The target is the RelE-family toxin component of a toxin-antitoxin system from Bacteroidota.

Target sequence: MKVKWAHKAKIDYVDTLSYWKDRNGSTLYPQKIDTAVLKLEKEIAANPYFLAKYNNNLNLYRRSLMRGKYYLYYHIDEYNGVITIARFRSARQIPL

Starting minibinder sequence: MDEVERLLVIILKRFIEDGYYDPSRSSPRFYRLARDYARKQGMSDEEFAAFLEELVEIARELQ

Predicted starting complex, target first:
């Protein structure tokens, strides 16, 4: 299936990577996050329900990355063959 | 390419929509990161604008 990112999720992602670059003074951790996100995107595209938890209040699937440090929240549109990443969240953030 | 520039390109790829980057929908945190980098490189405002356009071009080519 095709993976797209909602604008809010793009902002979530950019803010996270920029925060860590600014905090650490290095690109190493931001690049580690990006590598893990790209890998998870491919897994979701190939098998969208695998290891996913469903949030009934949000009507979104959720998967974790980097040993539970971050979550991707996504919607699955089987009819159009599109997965939309709705949010990218740190596990430290207040739950949605 | 510099590692910071590489990170800026990674971020810009997320904002390109149908081959376009819309600065009005960009992140303030990204802008500060990019601007701080450009200042450290000694770029003028005009050089910064051209630099961002170059990075957008690279990001578009990688899609």
């Amino acid at each position: 299936m095709k993976v797209k990112w909602a604008h809010k999720a793009k902002i979530d992602y950019v803010d996270t990577l920029s925060y860590w670059k600014d905090r650490n003074g290095s690109t190493l951790y931001p690049q580690k996050i990006d590598t893990a996100v790209l890998k998870l995107e491919k897994e979701i595209a190939a098998n969208p329900y695998f290891l996913a938890k469903y949030n009934n209040n949000l009507n979104l699937y959720r998967r974790s990355l980097m040993r539970g440090k971050y979550y991707l929240y996504y919607h699955i549109d089987e009819y159009n063959g599109v997965i939309t990443i709705a949010r990218f969240r740190s596990a430290r953030q207040i739950p949605l | 390419m510099d590692e910071v520039e590489r990170l800026l390109v990674i971020i810009l790829k997320r904002f390109i929509e149908d081959g376009y980057y819309d600065p009005s929908r960009s992140s303030p945190r990204f802008y500060r990161l990019a601007r701080d980098y450009a200042r450290k490189q000694g770029m003028s405002d005009e050089e910064f604008a051209a630099f961002l356009e170059e990075l957008v071009e690279i990001a578009r080519e990688l899609q």

All structures and binding effects described here are computed predictions, not experimental findings.

## Design 1: Arg14 to histidine

Histidine goes in place of the binder's Arg14, a helix 1 residue that lies against target Trp5 and Tyr13, makes a backbone hydrogen bond with Lys10 and forms a salt bridge with Glu41. Predicted affinity falls sharply, and the starting design remains the current lead. The variant has no reliable placement, probably because histidine, shorter and mostly neutral, cannot pair with target Glu41 as arginine does.

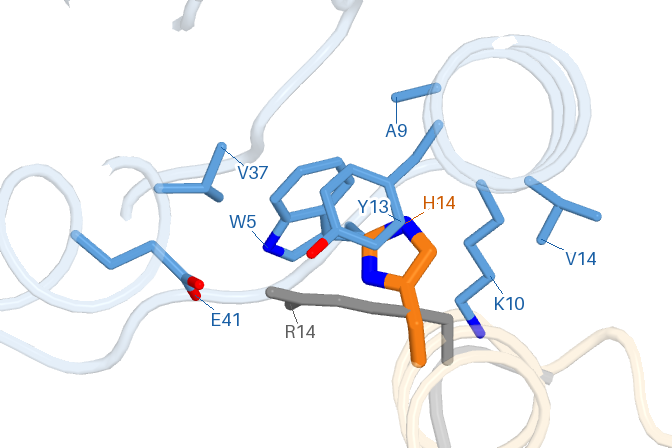
Histidine (orange) in place of Arg14 (gray), overlaid on the earlier pose, with target residues including Trp5, Tyr13 and Glu41 in blue. The close-ups each come from a single predicted structure, whose polar contacts are dashed; a bond that most other predictions lack is treated as absent in the text.

## Design 2: Ser27 to arginine

Arginine goes in place of Ser27, a binder loop residue that touches target Val14 and hydrogen-bonds to Asp15. Engineered into the current lead, the mutation loosens predicted binding and is dropped. No dependable complex emerges. Although arginine complements the charge of target Asp15, the site may require a small side chain.

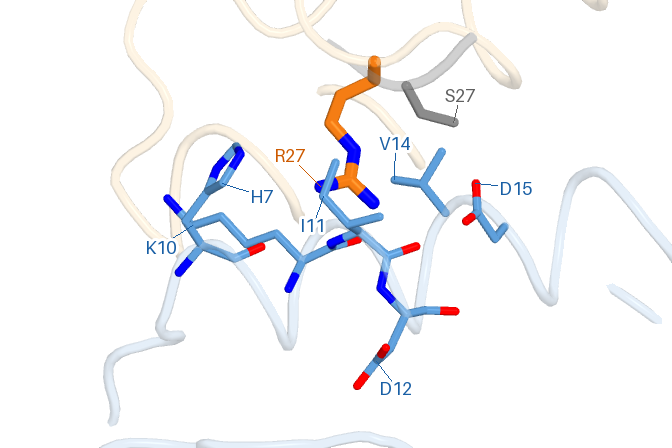
Arginine in place of Ser27, overlaid on the earlier pose near target Val14 and Asp15.

## Design 3: Leu7 to aspartate

Aspartate in place of Leu7 changes a binder helix 1 residue that rests on target Lys21, Thr27 and Pro30. Compared with the current lead, its modelled binding is judged worse. Its position on the target is uncertain; a short, charged side chain likely sacrifices nonpolar packing and is costly to bury.

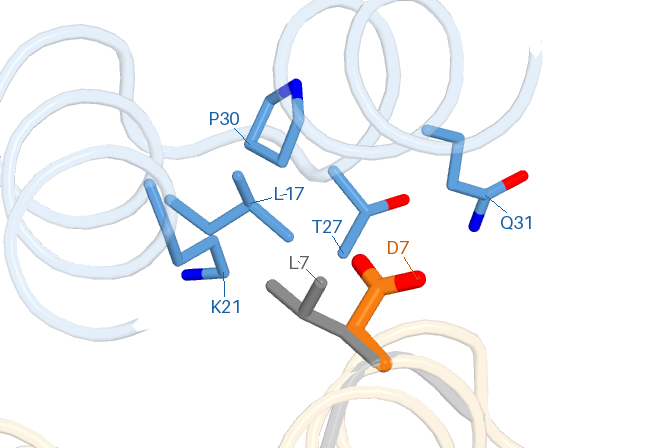
Aspartate in place of Leu7, overlaid on the earlier pose near target Lys21, Thr27 and Pro30.

## Design 4: Glu3 to phenylalanine

This design tries phenylalanine in place of Glu3, which hydrogen-bonds to target Gln31 from the start of binder helix 1. Binding drops steeply, per the model. No bound arrangement is predicted with confidence, suggesting that a large nonpolar ring is a poor match for this polar site.

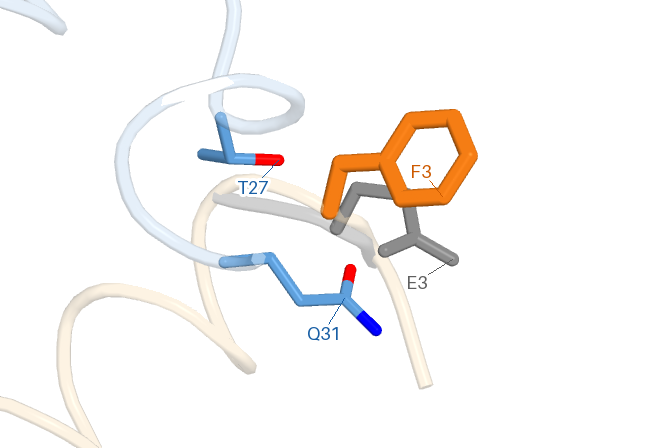
Phenylalanine in place of Glu3, with target Thr27 and Gln31.

## Design 5: Arg14 to tryptophan

The binder receives tryptophan in place of Arg14, the partner of target Trp5, Lys10, Tyr13 and Glu41. The computed call is far worse, and the variant cannot be reliably positioned. Any aromatic packing that tryptophan offers apparently cannot replace arginine's shape and charged tip.

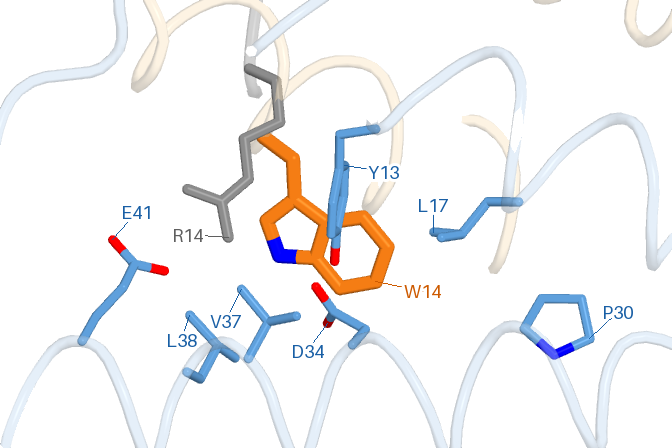
Tryptophan in place of Arg14, overlaid on the earlier pose near target Tyr13, Val37 and Glu41.

## Design 6: Glu3 to aspartate

Aspartate in place of Glu3 shortens the binder side chain that hydrogen-bonds to target Gln31. With this mutation, predicted affinity roughly holds, and the current lead stays. Asp3 rests against target Thr27 instead, while binder Leu7 gains contact with target Leu17. Acidic character may matter more here than the particular hydrogen bond.

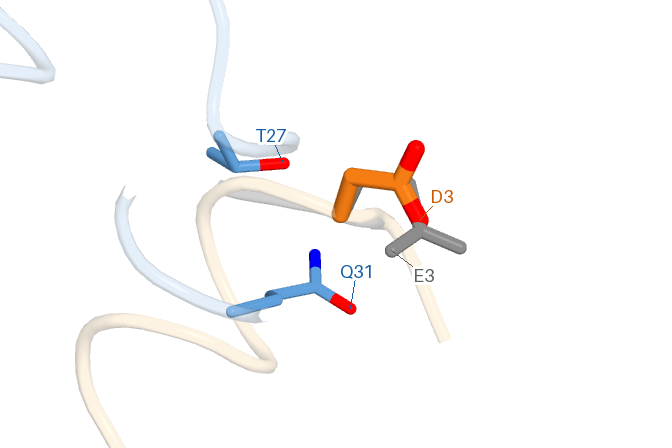
Aspartate in place of Glu3, with target Thr27 and Gln31.

## Design 7: Ile11 to methionine

Methionine goes in place of the binder's Ile11, which meets target Val14 and Leu17 from helix 1. The mutation tightens predicted binding and is carried forward. Met11 keeps those contacts and adds target Ser18, so its longer, flexible chain plausibly follows the target helix more closely. Elsewhere, binder Arg29 gains a salt bridge with target Asp15, and binder Phe30 loses its packing against target Val14.

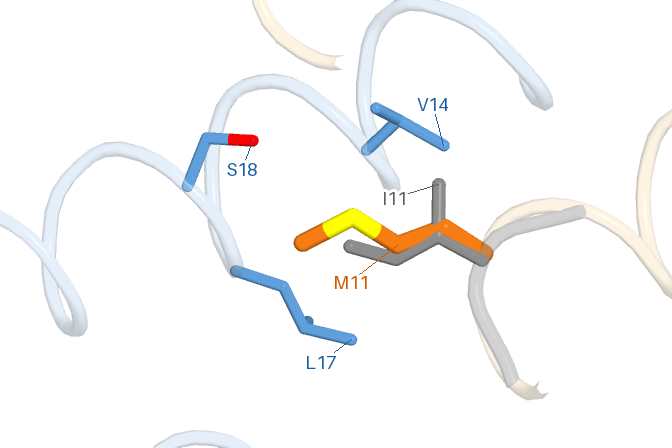
Methionine in place of Ile11, with target Val14, Leu17 and Ser18.

## Design 8: Arg32 to lysine

Lysine in place of Arg32 alters a binder helix 2 residue that forms a salt bridge with target Asp22. Its modelled binding is judged about equivalent to the current lead's, and arginine is retained. Lys32 only grazes target Asp22, which suggests that this salt bridge contributes little.

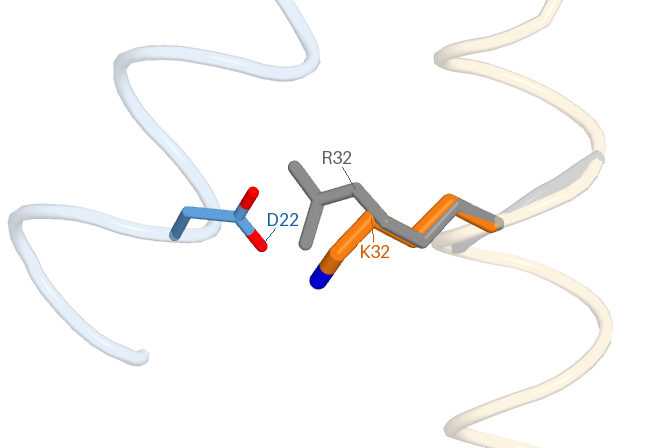
Lysine in place of Arg32, with target Asp22.

## Design 9: Phe30 to leucine

This design tries leucine in place of Phe30, a binder helix 2 residue that now only brushes target Val14 and Ser18. Binding rises, per the model, and the variant becomes the current lead. Leu30 touches the same residues just as lightly, so the contacts do not explain the gain.

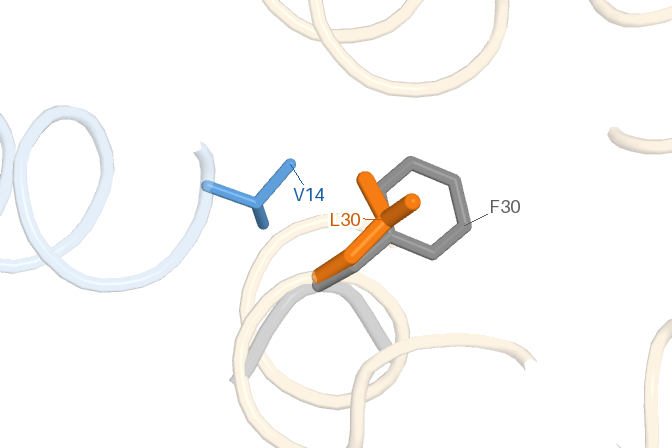
Leucine in place of Phe30, with target Val14.

## Design 10: Arg29 to tyrosine

Tyrosine goes in place of binder Arg29, which lies against target Asp15 and Ser18 from helix 2 and forms a salt bridge with the former. The prediction is much weaker binding, so arginine stays. Tyr29 still touches target Asp15, but the salt bridge and Ser18 contact disappear, losses that probably account for the decline.

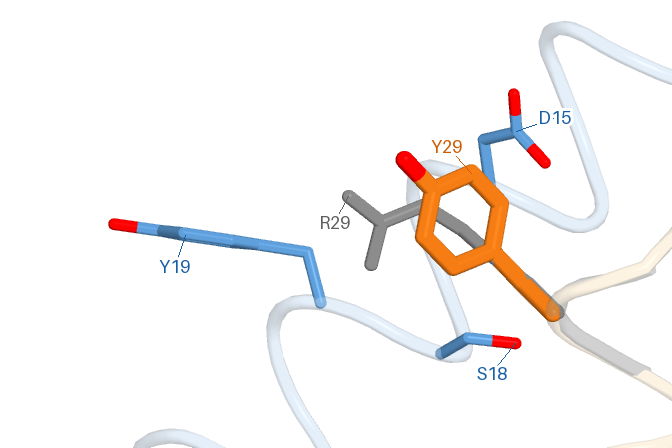
Tyrosine in place of Arg29, with target Asp15, Ser18 and Tyr19.

## Design 11: Phe15 to leucine

Leucine goes in place of Phe15, which contacts target Lys10, Ile11 and Val14 from the end of binder helix 1. Predicted affinity rises, and Leu15 joins Met11 and Leu30 in the current lead. Leu15 retains target Lys10 and Val14 but leaves Ile11. Binder Arg14 now packs against target Lys10, whose backbone hydrogen bond with the binder passes from Arg14 to Ile16. The smaller side chain may let this segment settle more comfortably.

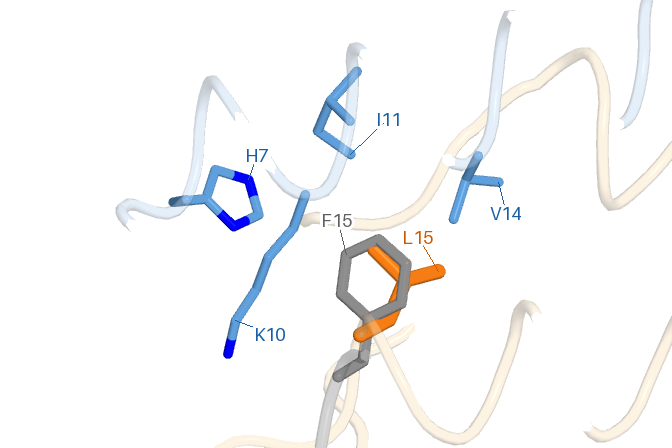
Leucine in place of Phe15, with target His7, Lys10, Ile11 and Val14.

## Design 12: Phe48 to valine

Valine in place of Phe48 changes a binder helix 3 residue that has no consistent contact with the target. Engineered into the current lead, the mutation greatly loosens predicted binding and is discarded. No trustworthy complex results. Direct contacts cannot explain this; the large ring may support the binder's own fold.

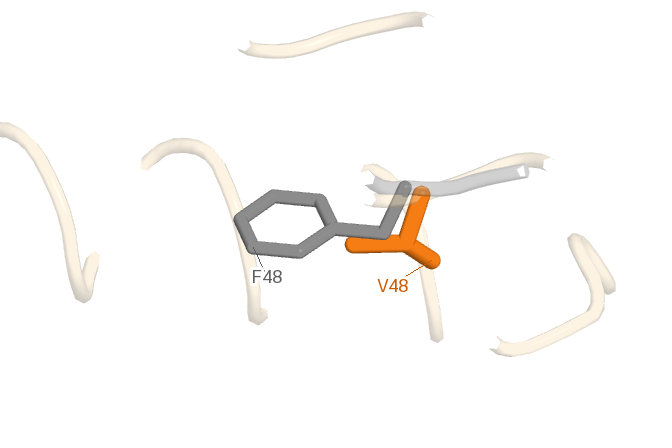
Valine in place of Phe48, overlaid on the earlier pose, with no target residue near enough to draw.

## Design 13: Arg29 to glycine

Glycine in place of Arg29 removes the binder side chain lying along target Asp15 and Ser18. Against the current lead, its modelled binding is judged far worse. Gly29 scarcely reaches target Ser18, and a salt bridge gained between binder Arg32 and target Asp22 does not compensate. Lost packing is a likely cause, and glycine may also destabilize helix 2.

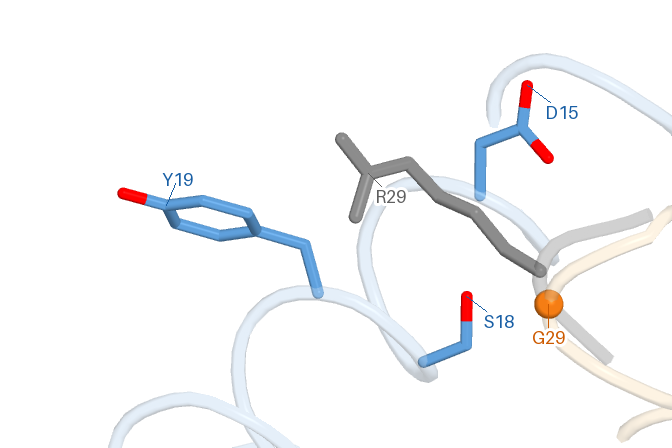
Glycine in place of Arg29, with target Asp15, Ser18 and Tyr19.

## Design 14: Arg14 to lysine

This design tries lysine in place of binder Arg14, which now rests on target Trp5, Lys10 and Tyr13 and pairs with Glu41. Computed binding drops sharply, with no reliable placement. Positive charge alone appears insufficient: the site probably depends on arginine's reach and its flat, hydrogen-bonding guanidinium group.

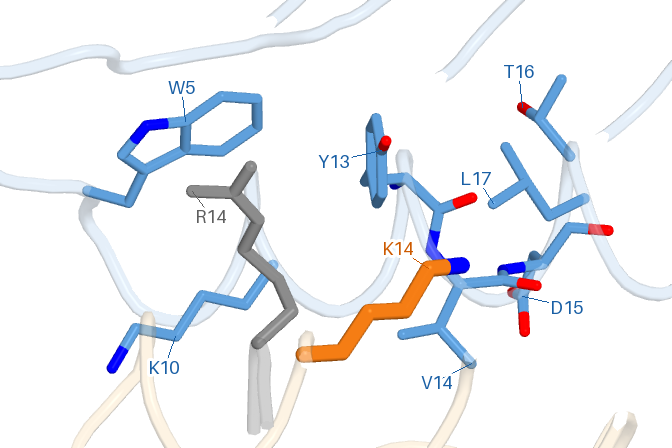
Lysine in place of Arg14, overlaid on the earlier pose near target Trp5, Lys10 and Tyr13.

## Design 15: Arg25 to lysine

Lysine goes in place of Arg25, a binder loop residue that engages target His7 through packing and through backbone and side-chain hydrogen bonds. The computed call is no clear difference, and the current lead stands. Lys25 keeps the packing and the backbone bond, so the side-chain bond seems dispensable.

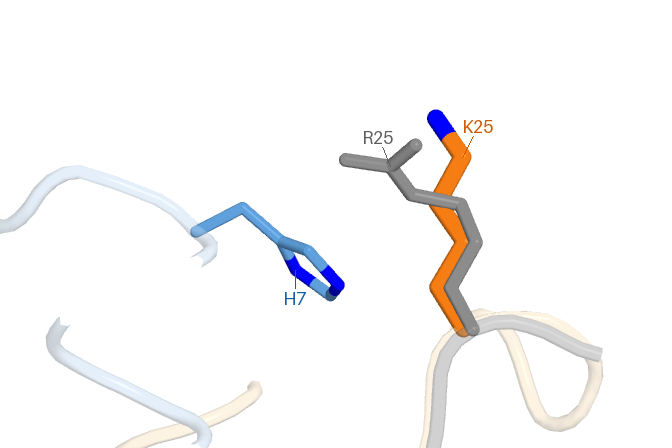
Lysine in place of Arg25, with target His7.

## Design 16: Val4 to isoleucine

Isoleucine in place of Val4 enlarges a binder helix 1 residue that just skims target Lys21 and Thr27. With this mutation, predicted affinity falls steeply. Ile4 makes no lasting target contact, and binder Glu3 loses its packing against target Thr27. The added bulk may disturb how the start of the helix sits.

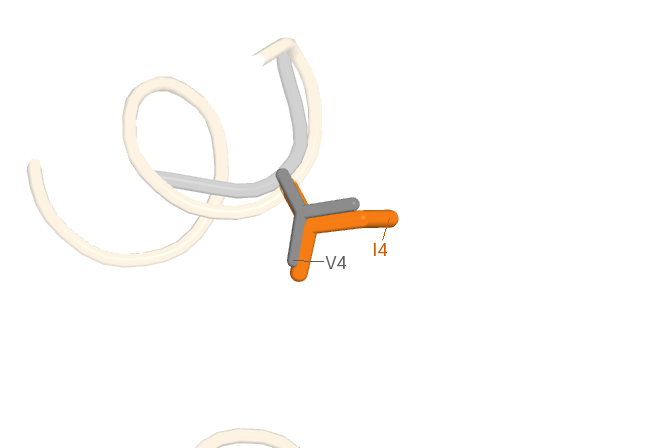
Isoleucine in place of Val4, with the old binder overlaid on the new pose and no target residue near enough to draw.

## Design 17: Glu3 to proline

Proline goes in place of binder Glu3, which rests against target Thr27 in the current lead. The mutation greatly loosens predicted binding. The binder adopts a different pose, in which Pro3 has no stable target contact. Losing the acidic side chain may be responsible, perhaps together with proline's constraint on the backbone.

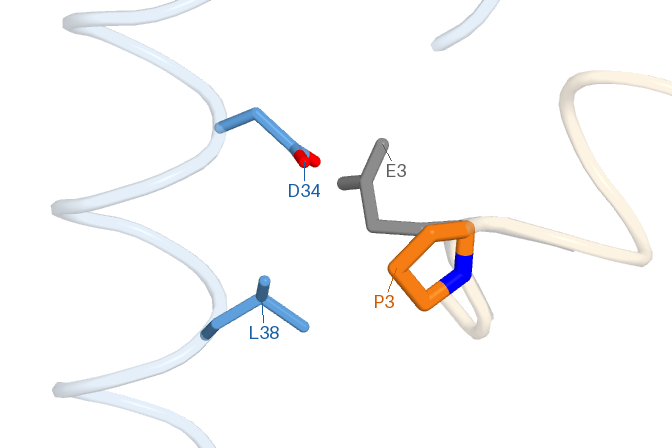
Proline in place of Glu3, with the old binder overlaid on the new pose near target Asp34 and Leu38.

## Design 18: Val4 to alanine

Alanine in place of Val4 trims the binder side chain that lightly touches target Lys21 and Thr27. Its modelled binding is judged far worse than the current lead's, and its placement is uncertain. Such faint contacts do not explain so large a loss. Since isoleucine also fares badly, the position may need valine's particular size and shape.

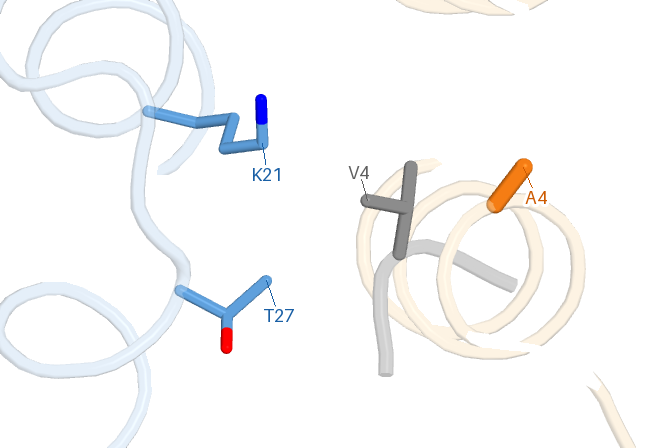
Alanine in place of Val4, overlaid on the earlier pose near target Lys21 and Thr27.

## Design 19: Leu15 to tyrosine

This design tries tyrosine in place of binder Leu15, which sits against target Lys10 and Val14. Binding drops sharply, per the model, and leucine stays. Tyr15 keeps those contacts, and binder Arg14 gains a salt bridge with target Asp34. However, binder Ile16 loses its backbone hydrogen bond with target Lys10, and binder Arg25 loses its packing and backbone bond with target His7. The bulky ring likely displaces the adjoining loop.

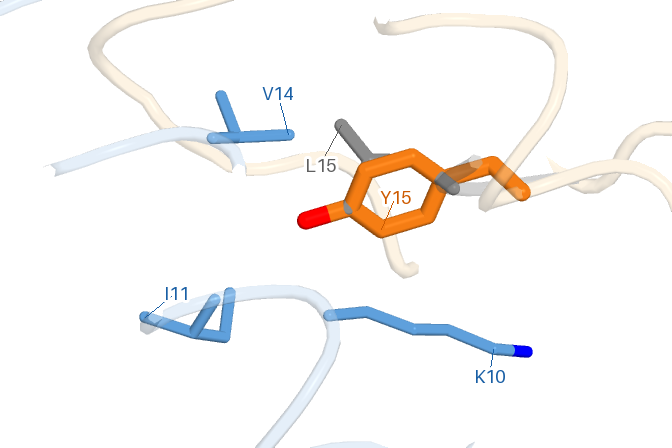
Tyrosine in place of Leu15, with target Lys10, Ile11 and Val14.

## The best design

Design 11 is the best overall and is predicted to bind far better than the starting design. It carries methionine in place of Ile11, leucine in place of Phe15 and leucine in place of Phe30, and its interface is modelled with confidence.

Final sequence: MDEVERLLVIMLKRLIEDGYYDPSRSSPRLYRLARDYARKQGMSDEEFAAFLEELVEIARELQ

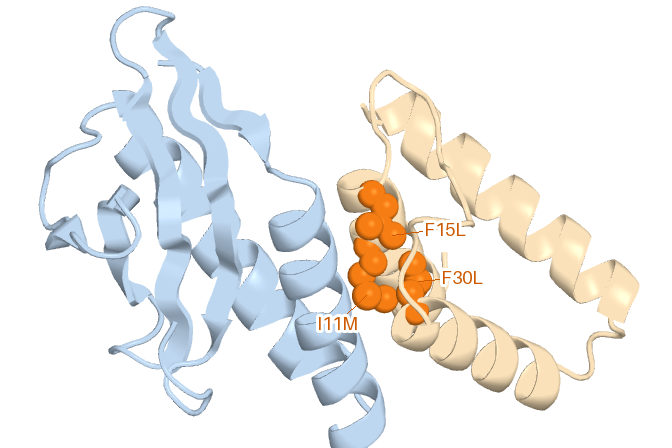
The final complex, with the target in pale blue, the binder in pale orange and the mutated side chains Met11, Leu15 and Leu30 as orange spheres.

## What the target wants from a binder

The predictions favor aliphatic side chains along the target's helical face. Binder Met11 spans target Val14, Leu17 and Ser18, and leucine is preferred to phenylalanine at binder positions 15 and 30, both beside target Val14. Binder Leu7 covers target Lys21, Thr27 and Pro30.

Among polar contacts, they favor arginine at binder position 14, against target Trp5, Tyr13 and Glu41, and at position 29, along target Asp15 and Ser18. The binder's small Ser27 suits target Asp15, while backbone hydrogen bonds tie its loop to target His7 and Lys10. Either acidic residue serves at binder position 3, and arginine or lysine at 25 and 32. Binder Ile10, Glu17 and Leu33 also contact the target but are untested.

The predictions disfavor replacing binder Arg14, even with lysine, and placing aspartate at 7, tyrosine at 15, arginine at 27, tyrosine or glycine at 29, or phenylalanine or proline at 3. They also favor keeping binder Val4 and Phe48, where every mutation tried is costly despite little or no direct contact with the target.